# Editing a minibinder against a Chloroflexota nucleotidyl transferase domain protein

The target was a polymerase nucleotidyl transferase domain-containing protein from Chloroflexota, possibly a single domain of it. The binder was a helical miniprotein of 74 residues.

Target sequence: MAGRTTQLVVESPLRRFAERLHEELGASRVLLFGSRARGMAASDSDYDVIVVAEHFAHIDPAARARGLRAIWYEEGGDGPMDILCLTPREFDLSCDRVTLIAAVAPETIDLLAS

Starting binder: DPEIRMLRAVLRVLRAEIERNQRFLRRVEANPGEGVPPEEEGTAKFLLEMYLFFFRKASRQLRRAIRRARARAQ

Folding the sequences together gives this model.
Amino acid sequence: MAGRTTQLVVESPLRRFAERLHEELGASRVLLFGSRARGMAASDSDYDVIVVAEHFAHIDPAARARGLRAIWYEEGGDGPMDILCLTPREFDLSCDRVTLIAAVAPETIDLLAS
Amino acid sequence: DPEIRMLRAVLRVLRAEIERNQRFLRRVEANPGEGVPPEEEGTAKFLLEMYLFFFRKASRQLRRAIRRARARAQ
């Protein structure tokens, strides 16, 4: 019954991507959601990700995702990724006040949790 | 098709929120001396980008749902 630490879905490029964002931006959360988190993805499905980092407080919201898809592909990502970048305060407000984030929260997979 | 109806309703709400925030931000840009609190401008920018993100996602889902419904009708 020795553990198989490499069999988890998070041993993929997704986990490496999330770890890079933690290391480089101080990301506190990297949340996968959508069809891939639900296990219903087709081969051409997008990866849908919310990145939470205080780093974004200094960046215009329209510019926050710049360069992050390049990190995804450097870590071996295969397929398009849509990235929503929020500060911790913005994420908390969205969960409390904006039903769209609250609606996806139950299906998220936190790629930094271990 | 219930999925198509739901997605159209979601898109209508998202479009209204996008337009509201865009109008606010255009007004701020056109009137730089009006003293709009920086916090209000920052909130509108954040909300705009969040609503655009979900609008693009829902738009793709709607197109896929329409294609699936058409394929079933063949």
């Amino acid at each position: 019954m020795a553990g198989r630490t490499t069999q988890l879905v998070v041993e993929s490029p997704l986990r490496r991507f999330a770890e890079r964002l933690h290391e480089e931006l101080g990301a506190s959360r990297v949340l996968l959601f959508g069809s891939r988190a639900r296990g219903m993805a087709a081969s051409d499905s997008d990866y849908d990700v919310i990145v939470v980092a205080e780093h974004f407080a200094h960046i215009d919201p329209a510019a926050r995702a710049r360069g992050l898809r390049a990190i995804w592909y450097e870590e071996g990502g295969d397929g398009p990724m849509d990235i929503l970048c929020l500060t911790p305060r913005e994420f908390d407000l969205s969960c409390d006040r904006v039903t769209l984030i609250a609606a996806v929260a139950p299906e998220t997979i936190d790629l930094l949790a271990s | 098709d219930p999925e198509i109806r739901m997605l159209r309703a979601v898109l209508r709400v998202l479009r209204a929120e996008i337009e509201r925030n865009q109008r606010f931000l255009r007004r701020v840009e056109a009137n730089p001396g009006e003293g709009v609190p920086p916090e209000e401008e920052g909130t509108a920018k954040f909300l705009l980008e969040m609503y655009l993100f979900f609008f693009r996602k829902a738009s793709r889902q709607l197109r896929r749902a329409i294609r699936r419904a058409r394929a079933r009708a063949q």

The target's site combined hydrophobic side chains from strands (I83, L84, L86), helices (L93, L100, I101) and loops (F33, V98) with the acids D46, D48, D82 and E90. The binder met it mainly through its second helix.

All structures and changes in binding described here came from computation, not measurement. Each variant was built on, and compared with, the best design up to that point, called the reference.

## 1. E to R at position 49

For E to R at position 49, the predicted result was a large loss in binding relative to the reference. In the binder's second helix, E49 had rested against target P61 and A62. The variant could not be placed reliably, so whether arginine's length or its opposite charge mattered was unclear.

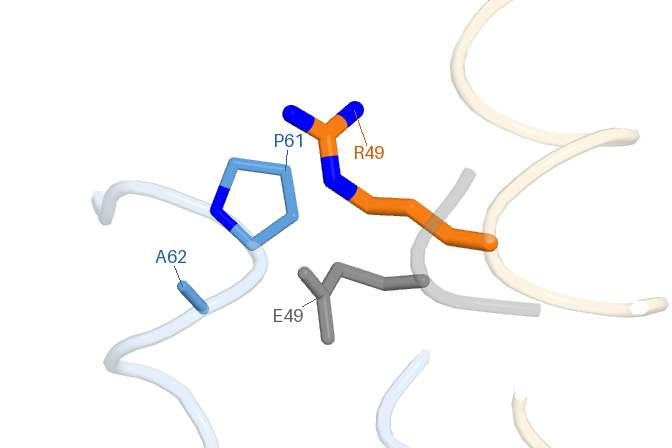
E to R at position 49 near target P61 and A62, with the old side chain gray, the new one orange and target residues blue. Each close-up shows one of several predicted models, with close polar atoms joined by dashes; the text follows the consensus of the predictions, so the two can differ.

## 2. M to H at position 50

With M to H at position 50, modelled binding was sharply reduced. M50, also in the second helix, had nestled among target L84, V98 and I101. No dependable arrangement emerged with histidine, whose rigid, polar ring probably suited these hydrophobic neighbours poorly.

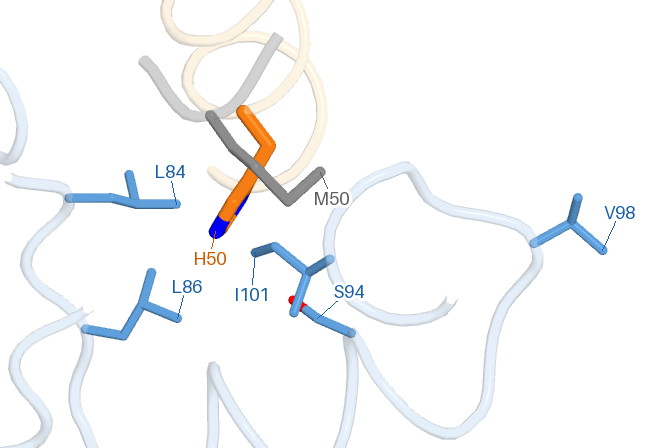
M to H at position 50, with target L84, V98 and I101.

## 3. F to N at position 53

The variant with F to N at position 53 was predicted to bind far less strongly than the reference. F53, a turn further along the helix, had lain against target F33, D82, I83 and L84. The variant's placement was uncertain, but a small amide presumably could not replace that broad nonpolar ring.

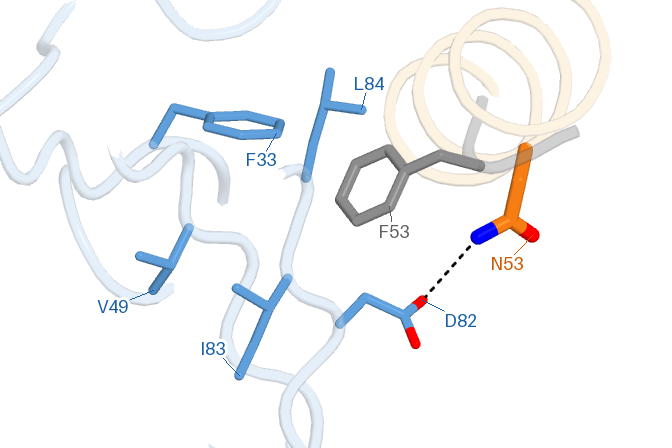
F to N at position 53, with target F33, D82, I83 and L84.

## 4. M to K at position 50

For M to K at position 50, the computed outcome was strongly negative for binding. Methionine's contacts with target L84, V98 and I101 gave way to an unresolved complex. Lysine is similarly long and flexible, but its charge would probably be costly to bury there.

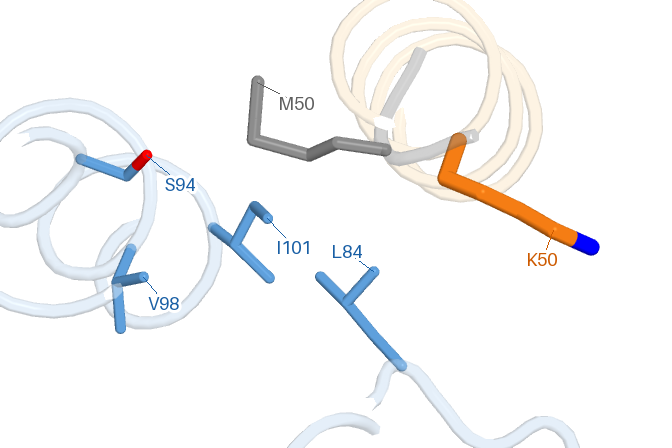
M to K at position 50, with target L84, V98 and I101.

## 5. F to Y at position 53

Testing F to Y at position 53 gave a large predicted loss against the reference. The edit added only a hydroxyl to the ring that had touched target F33, D82, I83 and L84, yet no trustworthy binding geometry was found. The ring's tip may have had no room for a polar group.

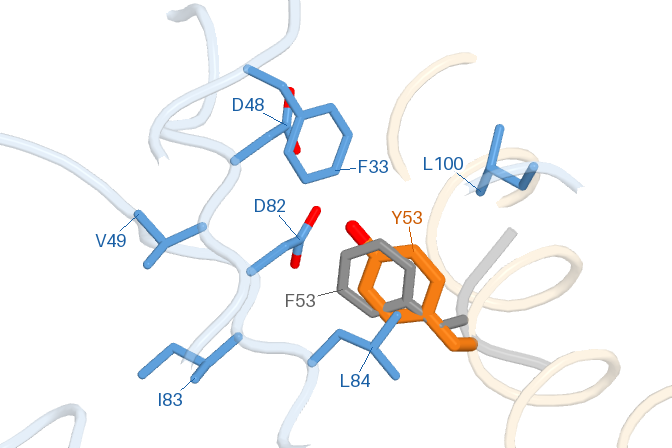
F to Y at position 53, with target F33, D82, I83 and L84.

## 6. F to W at position 53

With F to W at position 53 applied, binding was expected to be reduced. Tryptophan kept phenylalanine's partners and added a hydrogen bond to the backbone of target I83. Binder K57 and R68 also gained salt bridges to target D82 and D44, respectively.

However, binder E49 lost target A62, and binder M50 lost target L84 and V98. The larger ring seemingly disturbed nearby packing by more than the new polar contacts repaid.

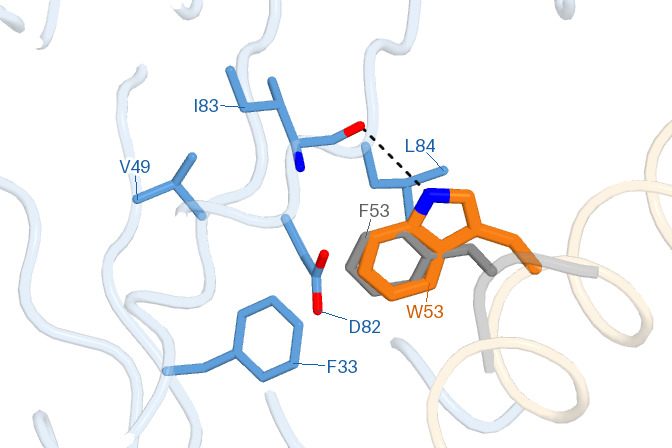
F to W at position 53, with target F33, D82, I83 and L84.

## 7. Q to E at position 61

The variant with Q to E at position 61 was predicted to bind more strongly than the reference. Neither side chain, late in the second helix, held a persistent target contact in this comparison, so the contacts did not explain the gain. A longer-range effect of charge was possible. The edit was carried forward in the new reference.

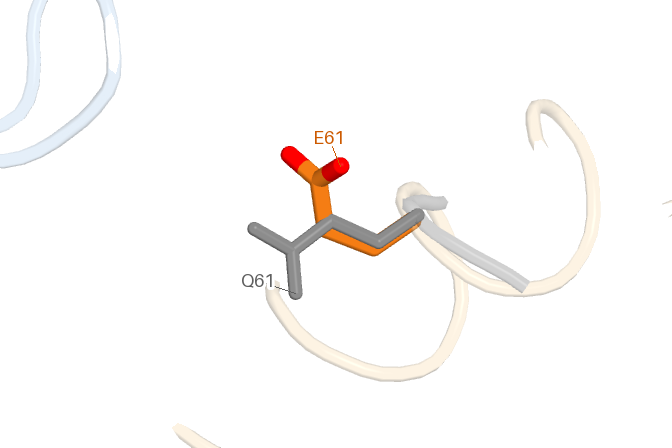
Q to E at position 61, with no target residue close enough to be drawn.

## 8. F to W at position 46

For F to W at position 46, the computed effect on binding was strongly negative. F46, in the second helix, had touched target L86, E90 and L93; tryptophan exchanged L93 for target P61. Binder L14 and M50 lost target L100 and V98, respectively. Binder K45 lost its salt bridge to target D60, while binder E29 came near that like charge. The extra bulk probably unsettled the wider interface.

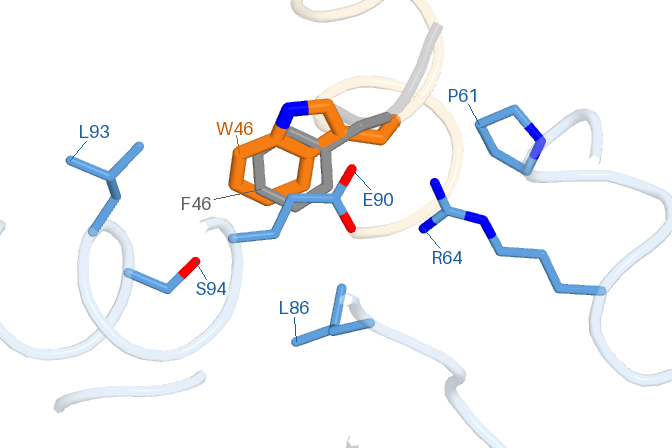
F to W at position 46, with target P61, L86, E90 and L93.

## 9. R to Y at position 64

Predicted binding for R to Y at position 64 was on a par with the reference. Far along the second helix, R64 had formed a salt bridge with target D46, whereas tyrosine found no lasting partner. Binder R60 gained packing against D46, so either this compensated or the bridge had contributed little. The edit was not kept.

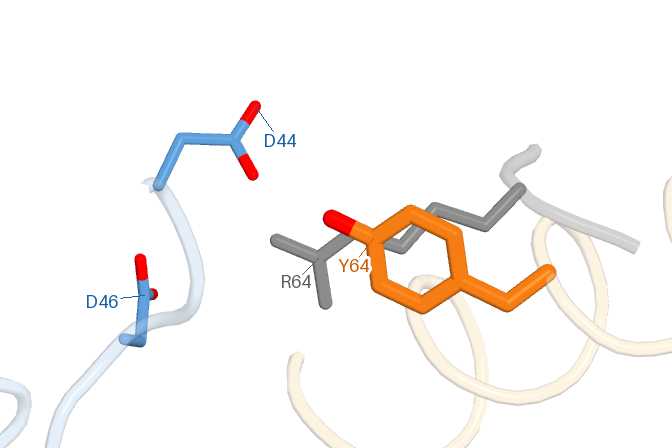
R to Y at position 64, with target D44 and D46.

## 10. M to L at position 50

With M to L at position 50, modelled binding was reduced. Leucine touched the same target residues, L84, V98 and I101, so the contacts offered no explanation. Being hydrophobic probably spared it the larger losses seen with histidine and lysine, but its branched shape may have fitted less well than methionine's flexible chain.

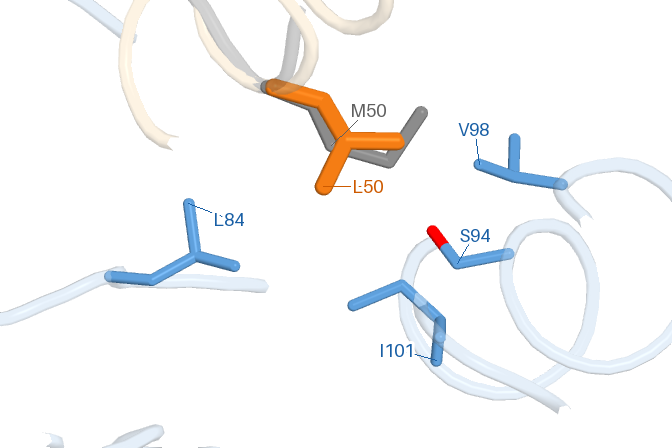
M to L at position 50, with target L84, V98 and I101.

## 11. E to L at position 49

The variant with E to L at position 49 was expected to bind much less strongly than the reference. Leucine retained target P61 but lost A62. Binder K45 lost both target P61 and its salt bridge to target D60, and binder F53 lost target I83. Since arginine had also fared badly, glutamate's charge or shape may have helped position this stretch of helix.

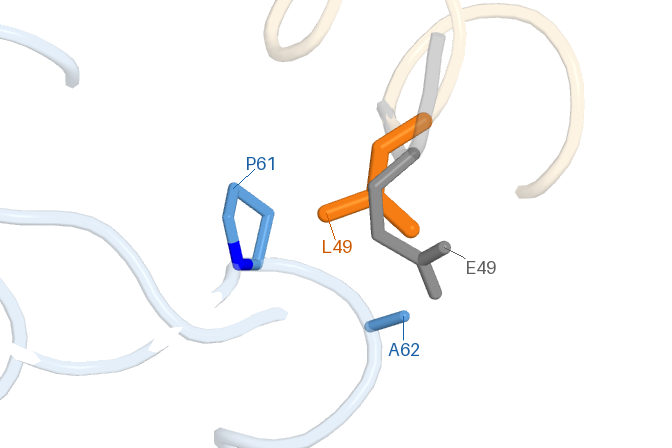
E to L at position 49, with target P61 and A62.

## 12. M to S at position 50

The computed outcome of M to S at position 50 was a steep drop in binding. Where methionine had reached target L84, V98 and I101, serine only grazed L84, and the binder sat differently on the target. Serine was probably too short and polar to anchor it.

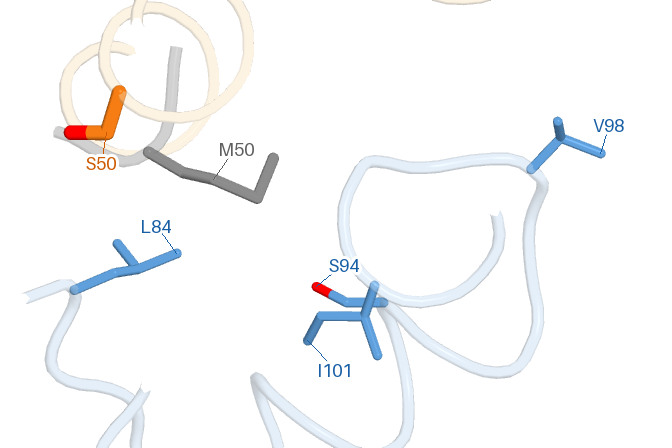
M to S at position 50, with target L84, V98 and I101.

## 13. K to F at position 57

For K to F at position 57, the predicted result was a gain over the reference. K57, in the second helix, had touched target F33 and formed a salt bridge with target D48. Phenylalanine gave up the bridge, still lay against both residues, and also reached target G34, V104 and A105.

Elsewhere, binder V10 gained target L100 as binder L14 and F54 lost it, binder L47 met target R97, and binder F53 met target I50. Covering this largely nonpolar patch was apparently worth more than the charge pair. This variant, carrying E61 and F57, became the reference.

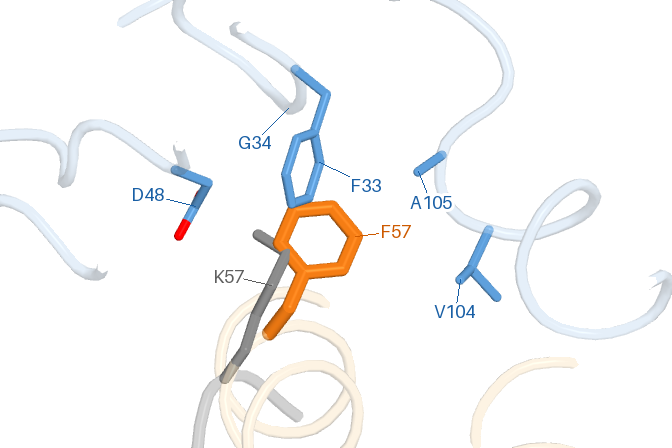
K to F at position 57, with target F33, G34, D48, V104 and A105.

## 14. A to L at position 58

With A to L at position 58, binding was predicted to be maintained. Although next to binder F57, neither alanine nor leucine engaged the target consistently, so the added hydrophobic bulk apparently had nothing to cover. The reference stayed unchanged.

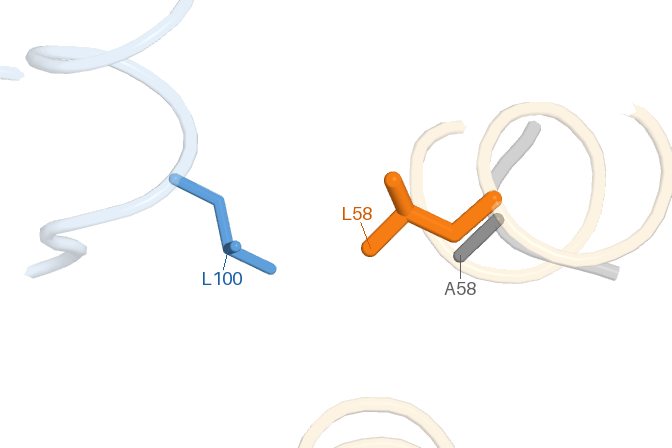
A to L at position 58, with target L100.

## 15. N to H at position 21

The variant with N to H at position 21 was expected to bind about as strongly as the reference. This position in the first helix had no stable target contact with either residue, which likely explained the indifference. The edit was set aside.

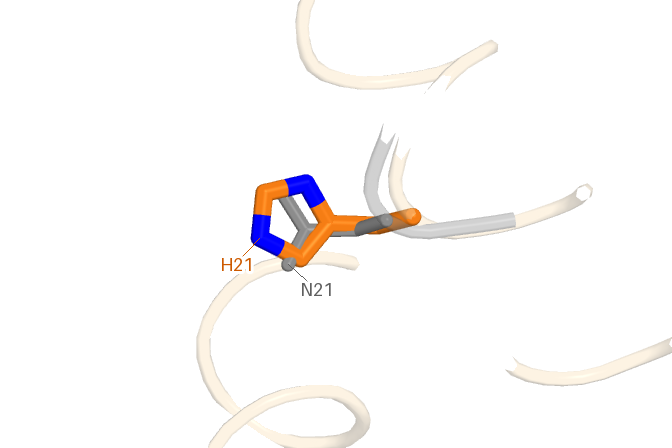
N to H at position 21, with no target residue close enough to be drawn.

## 16. F to E at position 46

For F to E at position 46, the computed outcome was negative for binding. In this reference, F46 touched target P61, E90 and L93. Glutamate kept only E90, putting two negative charges close together. Lost hydrophobic packing and repulsion probably both contributed.

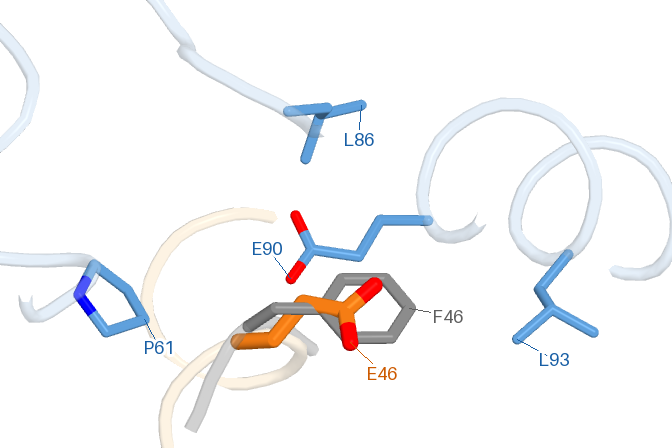
F to E at position 46, with target P61, E90 and L93.

## 17. R to H at position 60

Testing R to H at position 60 gave a predicted loss relative to the reference. From the second helix, R60 had formed salt bridges with target D46, D48 and D82. Histidine, shorter and mostly uncharged, held none of them. Binder L14 and M50 gained target L100 and I101, respectively, but this apparently did not compensate.

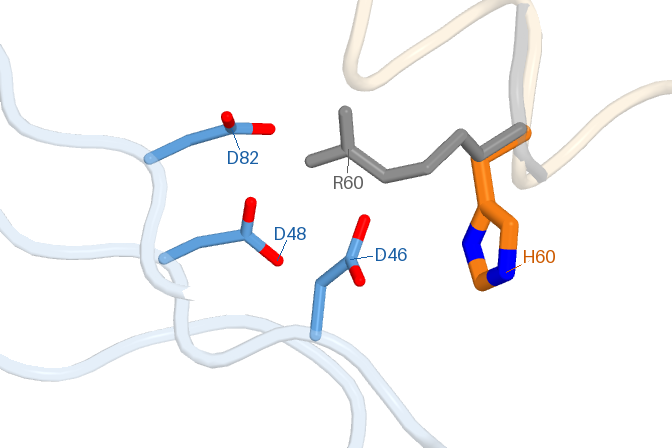
R to H at position 60, with target D46, D48 and D82.

## 18. P to A at position 2

With P to A at position 2, modelled binding held level. Neither residue, at the start of the first helix, made a sustained contact with the target, and the edit was not adopted.

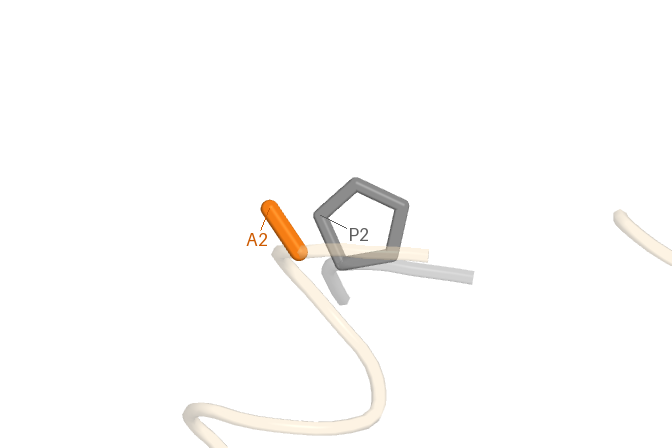
P to A at position 2, with no target residue close enough to be drawn.

## 19. R to K at position 56

The variant with R to K at position 56 was predicted to bind about as well as the reference. Lysine preserved this second-helix position's salt bridge to target D82 and also packed against it, while binder F46 and F53 lost target P61 and I50, respectively. Either positive side chain seemed adequate, and the reference was retained.

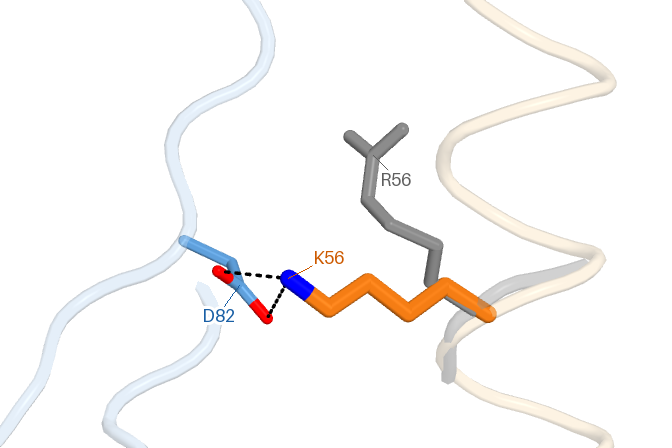
R to K at position 56, with target D82.

## The best design and what the target favored

The best design was variant 13, combining Q to E at position 61 with K to F at position 57. It was predicted to bind far better than the starting design, with a confidently modelled interface.

Final binder: DPEIRMLRAVLRVLRAEIERNQRFLRRVEANPGEGVPPEEEGTAKFLLEMYLFFFRFASRELRRAIRRARARAQ

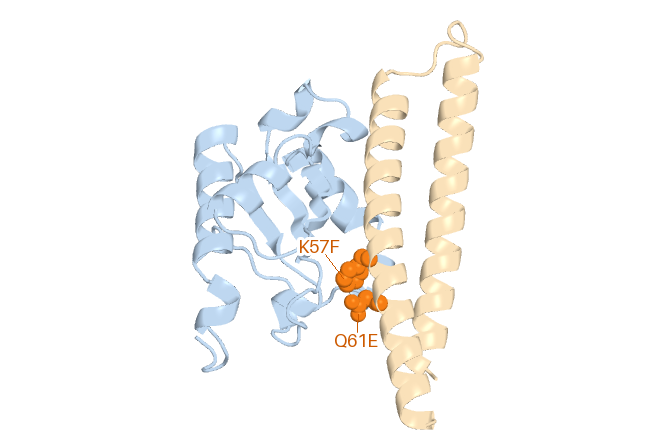
The whole final complex, with the target pale blue, the binder pale orange and the side chains that differ from the start as orange spheres.

The predictions favored a closely fitted hydrophobic core on the binder's second helix: F46 against target P61, E90 and L93, M50 against target L84, S94 and V98, F53 over target F33 and the strand from D82 to L84, and F57 reaching target V104 and A105. Binder Y51, F54 and the first helix's M6, V10, V13 and L14 added packing, but were never edited.

Around this core, the predictions favored glutamate at binder position 49, arginine at 60 facing the target's aspartates, and either arginine or lysine at 56. They also favored glutamate at 61, which formed a salt bridge with target R38 in the final model, a possible reason for its earlier benefit. The edits tried at binder positions 2, 21, 58 and 64 made little difference.

The predictions argued against polar or charged replacements at binder positions 46, 50 and 53, larger rings at 46 and 53, and even leucine at 50. They favored keeping those side chains and the charges at 49 and 60, while extending nonpolar coverage with an aromatic ring at 57.